# A minibinder against an Agaricomycetes protein-serine/threonine phosphatase

Target phosphatase: MDKLLAPHTHEATAHHHLTENWPTWHTDQPSVDESLISGCASYRAFDRYLGGKDLFLLPRSRSELESVLRRYAYDAIHNAIASSRSTLQTGGYSRVCHLAEKSIRDVLNTGDNVDILLALHRPPPQSPGRDATNTTRSSIRSG

Starting binder: DEEGLSPAERARRRYRLRVRFARDLYVSNLRDARENGTLTPEVKEAITGFYKRMLRDAKRKFLAN

Predicted complex (target, then binder):
């Protein structure tokens, strides 16, 4: 089972990642490569957010949401560079990051994507927070 | 939310969102190329190819559950 899975022969995993996801991307066209790395990183950032597995604090605003997505995009960019042995020239990393940030902003500016994403991992609008319970000592000042 | 989503329902929702974001990224890439004056037939084909790769990825993840 795992043997046919390229990752379990480590060299095959690296080759598959480079060739399946990015084959022409890394070989011939550095400026196209920058755009494709950026687009893939942006897509992976949204995909990672959909999974929600490492969201310890849910974003409460567009600004916080954008920060989370940028961090995910940076991770995806770093991962892509590590896998490809860094074919980007000096300054290429900064350009790829800037493009990914712009793509994320463009998606967040589209339709109601921000509202969808801010609500995605939260409970329904009903108020699960009936727990205003913790301050029955409310006659205290700290209130 | 009255409906706890089953694993299958979560997979379908994620699929639809992946497709939606893929389309939004596609539109963003085309707009950028147009605004930068670089939207040649070759660039348009590359952007379209990337879009198709995103759709294949979304489908693959959906089928893998």

All structures, and every gain, loss or lack of change described here, are computed rather than measured.

## The two helices

The first variant changes binder aspartate 1 to glutamate, arginine 18 to glutamate and methionine 54 to phenylalanine. Originally, Asp1 grazes target Pro124, Arg18 forms a salt bridge with target Asp47, and Met54 rests on target Tyr43. The modelled interface is essentially unchanged, so the starting design remains the baseline. Glu1 has no stable partner, Glu18 faces the like-charged Asp47, and binder Asp57 loses Tyr43. Phe54 lies against Tyr43 and Asp47, so gains may be masking losses.

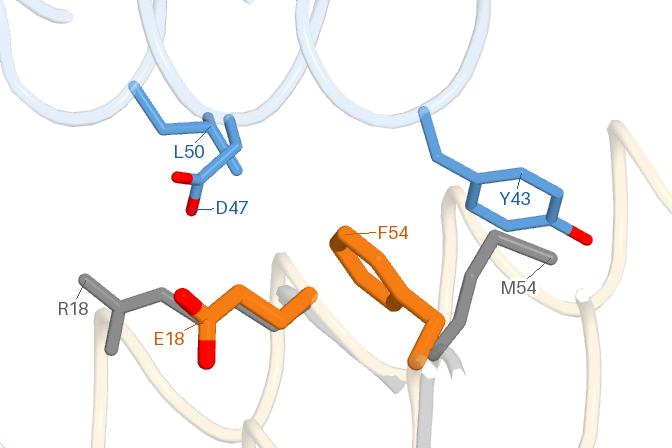
Arginine 18 to glutamate and methionine 54 to phenylalanine, with old side chains gray, new ones orange, and target Tyr43, Asp47 and Leu50 blue. The close-ups each come from a single predicted structure, whose polar contacts are dashed; the text counts only contacts that most of the models share.

Phenylalanine 21 to glycine removes a binder ring nestled among target Phe46, Leu50, Val107, Asn113 and Leu117. The modelled interface deteriorates sharply. The binder can no longer be placed reliably, probably because glycine leaves this largely hydrophobic pocket empty and also favors helices poorly.

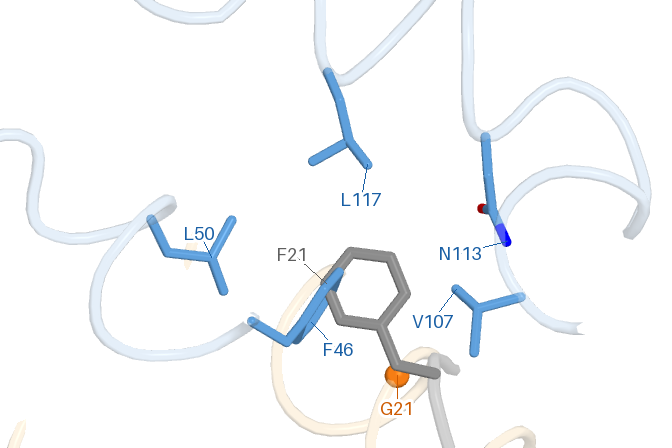
Phenylalanine 21 to glycine, with target Phe46, Leu50, Val107 and Leu117.

Binder arginine 20 to methionine replaces a residue that pairs with target Asp112 and hydrogen-bonds to target Asn113. Here the modelled interface deteriorates. Methionine only brushes target Asn113 and Ile116, suggesting that a nonpolar chain cannot stand in for those polar bonds.

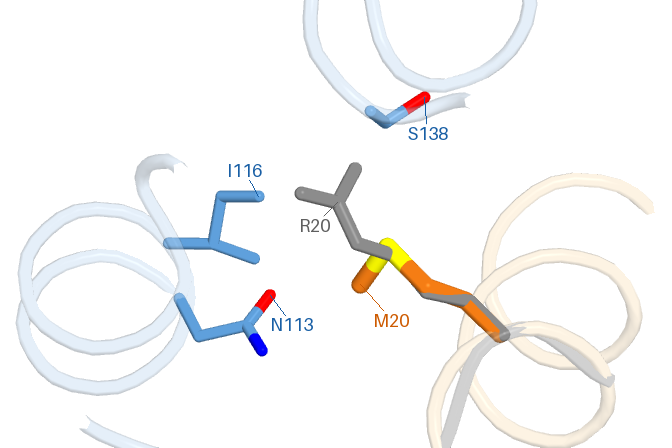
Arginine 20 to methionine, near target Asn113 and Ile116.

Another variant combines binder aspartate 24 to lysine, serine 28 to histidine and aspartate 57 to glutamate. The original residues hydrogen-bond to target Asn113, Asp106 and Tyr43, respectively, and Asp24 also meets target Val107 and Thr110. A large deterioration of the modelled interface follows. The binder shifts and these hydrogen bonds disappear, though His28 stays against Asp106. The larger side chains may fit poorly, but none can be blamed alone.

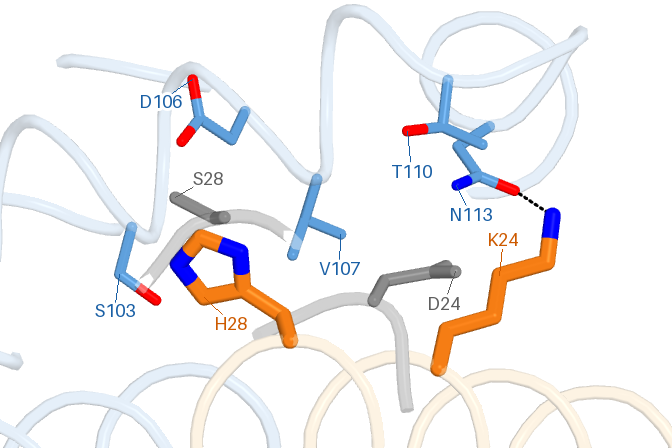
Aspartate 24 to lysine and serine 28 to histidine, with target Asp106, Val107, Thr110 and Asn113.

## The hydrophobic pocket

Phenylalanine 21 to tyrosine adds a hydroxyl to the binder ring lodged beside target Phe46, Leu50, Val107, Asn113 and Leu117. The modelled interface deteriorates severely. Of those partners, tyrosine keeps only Phe46 and Val107. Burying a hydroxyl costs both space and hydration, which probably prevents the ring from seating as before.

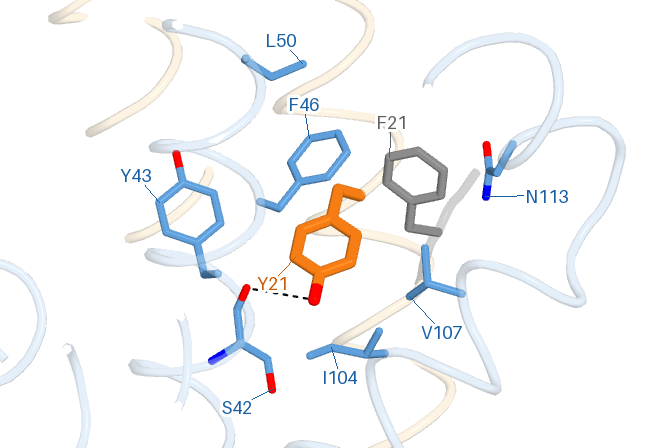
Phenylalanine 21 to tyrosine, among target Phe46, Leu50, Val107 and Asn113.

A helical turn away, binder leucine 17 to tryptophan enlarges a side chain lying on target Leu50 and Ile116. This causes a steep deterioration in the modelled interface. No dependable binding arrangement emerges, perhaps because the indole is too bulky for the site.

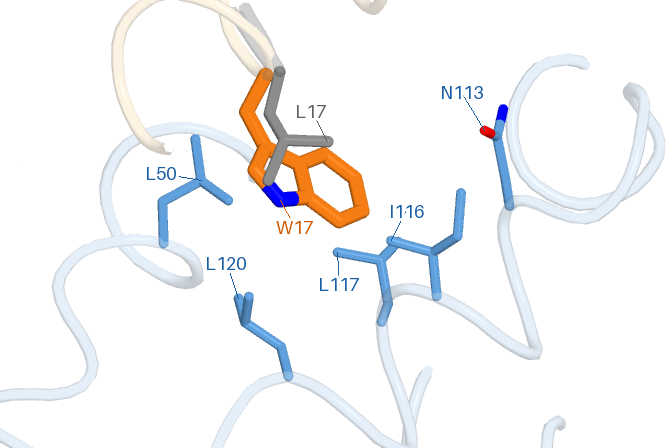
Leucine 17 to tryptophan, overlaid on the baseline pose beside target Leu50, Ile116 and Leu120.

## The N-terminal loop and the helical faces

Aspartate 1 to serine alters the binder's tip, which only skims target Pro124. The modelled interface improves, and this variant becomes the baseline. Ser1 settles against Pro124 and hydrogen-bonds to the backbones of target Ala119 and Arg122. A small, neutral residue may approach this stretch more easily than aspartate or glutamate.

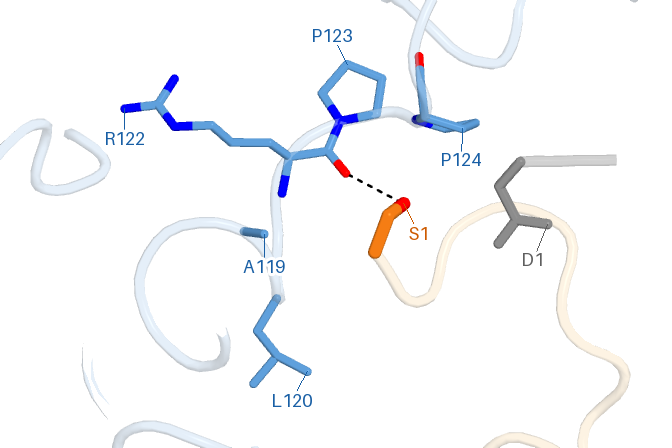
Aspartate 1 to serine, with target Ala119, Arg122 and Pro124.

Binder leucine 17 to phenylalanine puts a ring at the contact with target Leu50 and Ile116. The modelled interface deteriorates greatly. The binder docks differently, with Phe17 against target Phe46, Val107, Asn113 and Leu117, previously partners of binder Phe21. Together with the tryptophan variant, this suggests that leucine's usual site accommodates aromatic bulk poorly.

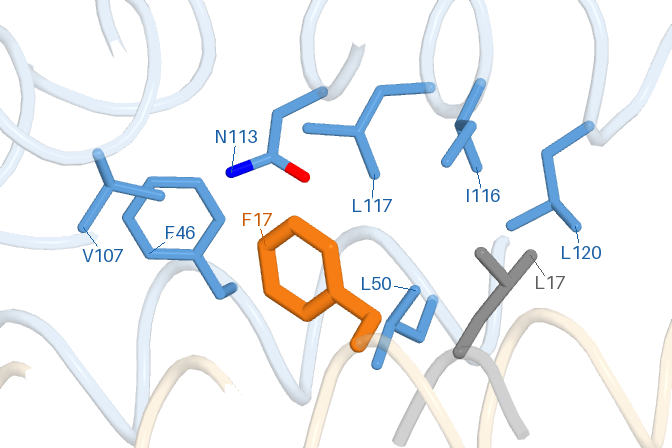
Leucine 17 to phenylalanine, with target Phe46, Val107, Asn113 and Leu117.

On the binder's second helix, alanine 58 to glycine removes a methyl group at the fringe of target Tyr43. The result is a deterioration of the modelled interface. Gly58 makes no lasting contact and the binder shifts, parting its Phe21 from target Phe46 and its Asp57 from Tyr43. Alanine may matter chiefly by steadying the helix.

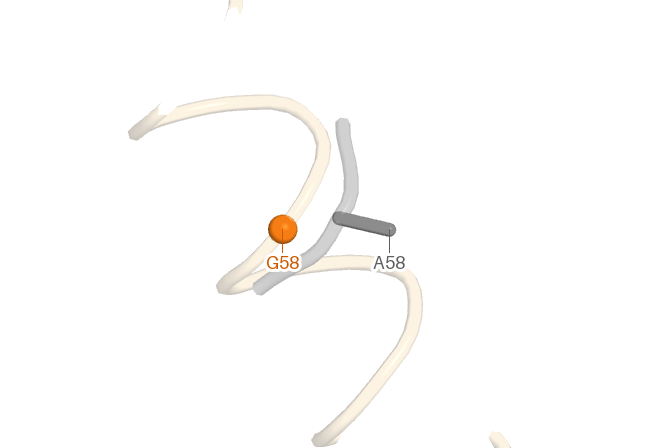
Alanine 58 to glycine, with no target residue close enough to show.

Binder glutamate 3 to threonine, arginine 13 to methionine and methionine 54 to tyrosine come together. Glu3 lies on target Pro123 and Pro124, Arg13 grazes target Leu120, and Met54 meets target Tyr43. With all three, the modelled interface deteriorates. In a shifted pose, Met13 rests on Leu120 and Tyr54 adds a backbone hydrogen bond with Tyr43, but Thr3 largely leaves the prolines. That loss may contribute, although the mutations cannot be separated.

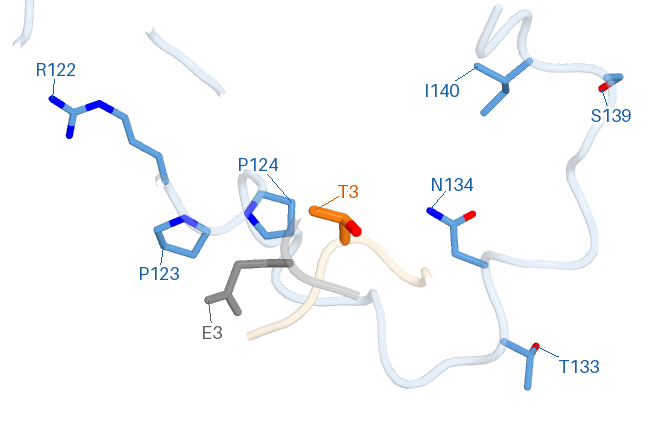
Glutamate 3 to threonine, near target Arg122, Pro123 and Pro124.

## Charged side chains around the pocket

Binder arginine 14 to asparagine shortens a residue that hydrogen-bonds to the backbone of target Leu50. The modelled interface holds steady, and the baseline is kept. Asn14 scarcely reaches Leu50, while binder Glu2 and Arg13 engage target His121 and Leu120, respectively. The lost bond seems either minor or compensated.

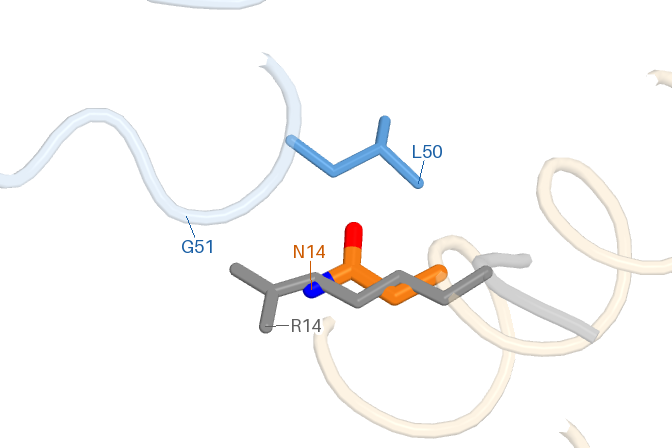
Arginine 14 to asparagine, beside target Leu50 and Gly51.

Binder aspartate 24 to alanine trims a side chain that sits on target Val107 and Thr110 and hydrogen-bonds to target Asn113. This improves the modelled interface, so Ala24 joins Ser1 in the baseline. Alanine gives up the bond but keeps the packing, and a shift brings binder Asn36 to target Gln29 and binder Phe50 to target Leu36. This partly nonpolar spot probably suits a methyl group better than a charge, consistent with the earlier variant containing Lys24.

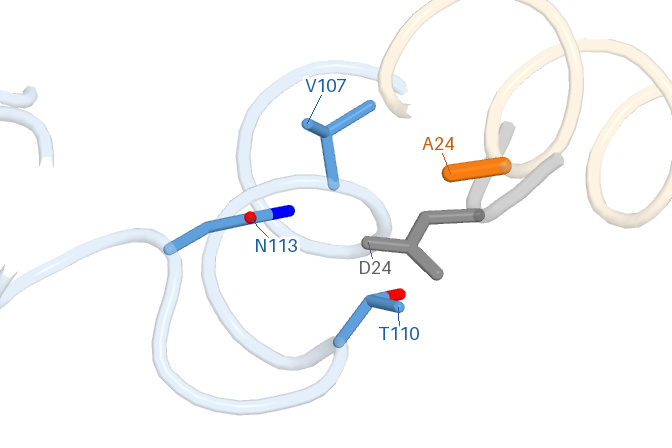
Aspartate 24 to alanine, with target Val107, Thr110 and Asn113.

Binder glutamate 2 to lysine reverses the charge of a residue that lies against target Leu120 and shares a backbone hydrogen bond with it. Little changes overall in the modelled interface, and Glu2 stays. Lys2 finds no steady partner, and binder Ser1 loses its bond to target Arg122, so some loop contacts appear dispensable.

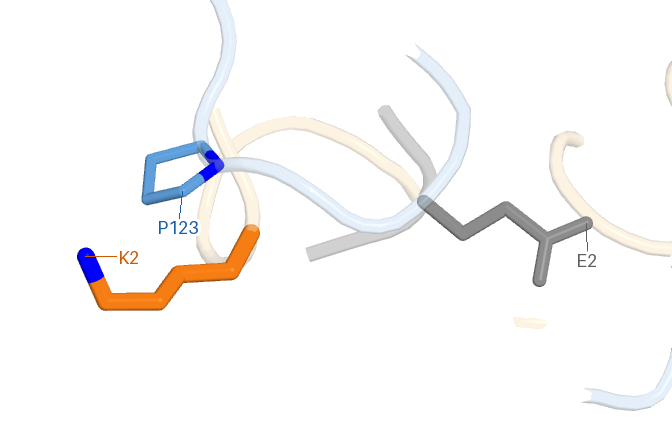
Glutamate 2 to lysine, near target Pro123.

## The target helix bearing Tyr43

Binder aspartate 57 to methionine replaces a residue that both leans on target Tyr43 and hydrogen-bonds to it. The modelled interface deteriorates sharply. Methionine retains only the packing, and binder Ser1 and Asn36 lose their bonds to target Arg122 and Gln29. Tyr43 may prefer a short polar partner, but the first variant loses the same bond without net cost, so this explanation is incomplete.

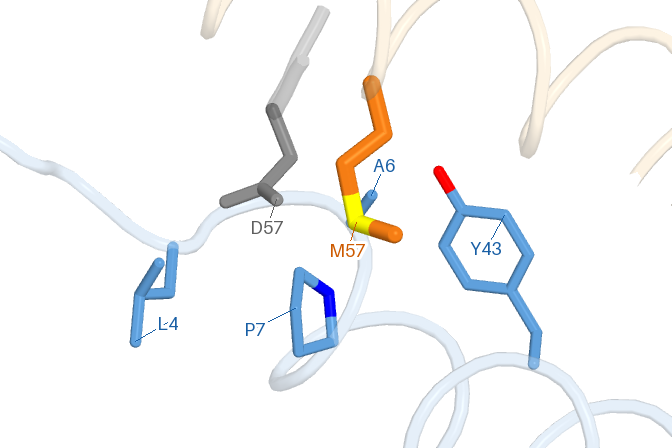
Aspartate 57 to methionine, with target Tyr43, Leu4, Ala6 and Pro7.

The next variant joins binder leucine 25 to isoleucine, asparagine 29 to isoleucine and alanine 46 to histidine. Leu25 contacts target Ser42, Tyr43, Ser103 and Val107; Asn29 brushes target Ser35 and Ser103, and Ala46 brushes target Val32 and Leu36. The modelled interface improves, and all three mutations enter the baseline. Ile25 trades Ser103 for target Gly39, binder Ala22 meets Tyr43, and Ile29 and His46 remain peripheral. Branched isoleucine may fit the space beside Gly39 well, but its share of the gain is not isolated.

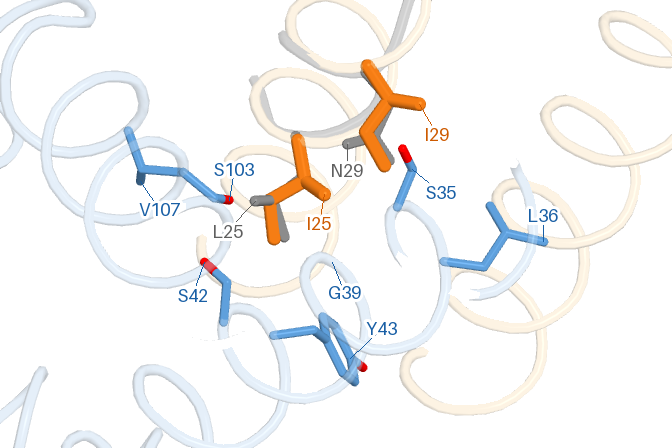
Leucine 25 to isoleucine and asparagine 29 to isoleucine, with target Ser35, Gly39, Ser42, Tyr43 and Val107.

Binder phenylalanine 50 to valine shrinks a side chain spanning target Leu36, Gly39 and Cys40. The modelled interface stays about level, and Phe50 is retained. Valine reaches only Leu36, but binder Ile47 now meets Leu36 and binder Met54 meets Cys40, plausibly making up the difference.

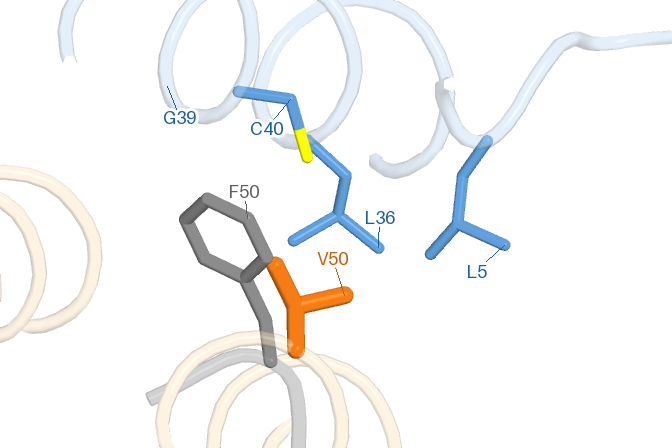
Phenylalanine 50 to valine, with target Leu36, Gly39 and Cys40.

## The whole interface

The best design carries Ser1, Ala24, Ile25, Ile29 and His46. Its modelled interface is confidently predicted and greatly improved over the start.

Final binder: SEEGLSPAERARRRYRLRVRFARAIYVSILRDARENGTLTPEVKEHITGFYKRMLRDAKRKFLAN

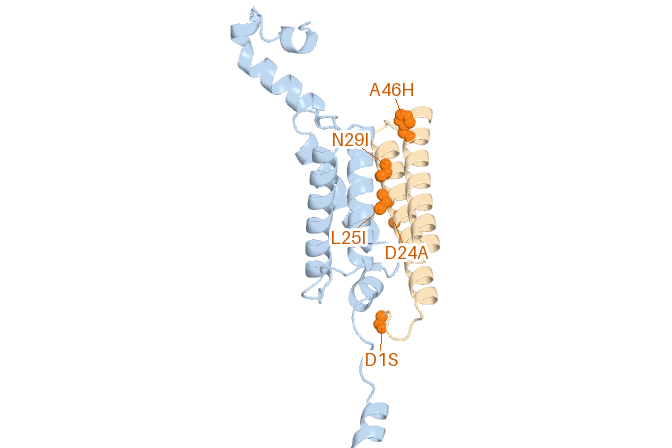
The final complex, with the target pale blue, the binder pale orange and side chains that differ from the start as orange spheres.

The predictions favor a closely fitted hydrophobic core on the binder: phenylalanine at 21 in the pocket of target Phe46, Leu50, Val107 and Leu117, and leucine at 17 beside it. Nearby, they favor small, uncharged alanine at 24 and an aliphatic residue at 25, with isoleucine supported only alongside Ile29 and His46.

Around that core, they favor binder Arg20 opposite target Asp112, binder Asp57 against target Tyr43, helix-supporting alanine at 58, and serine at the N-terminus. Binder positions 2, 14 and 50 tolerate the substitutions tried. The models argue against aromatic rings at 17, a ring hydroxyl at 21, glycine at 21 or 58, methionine at 20 or 57, and enlarging 24, 28 and 57 together.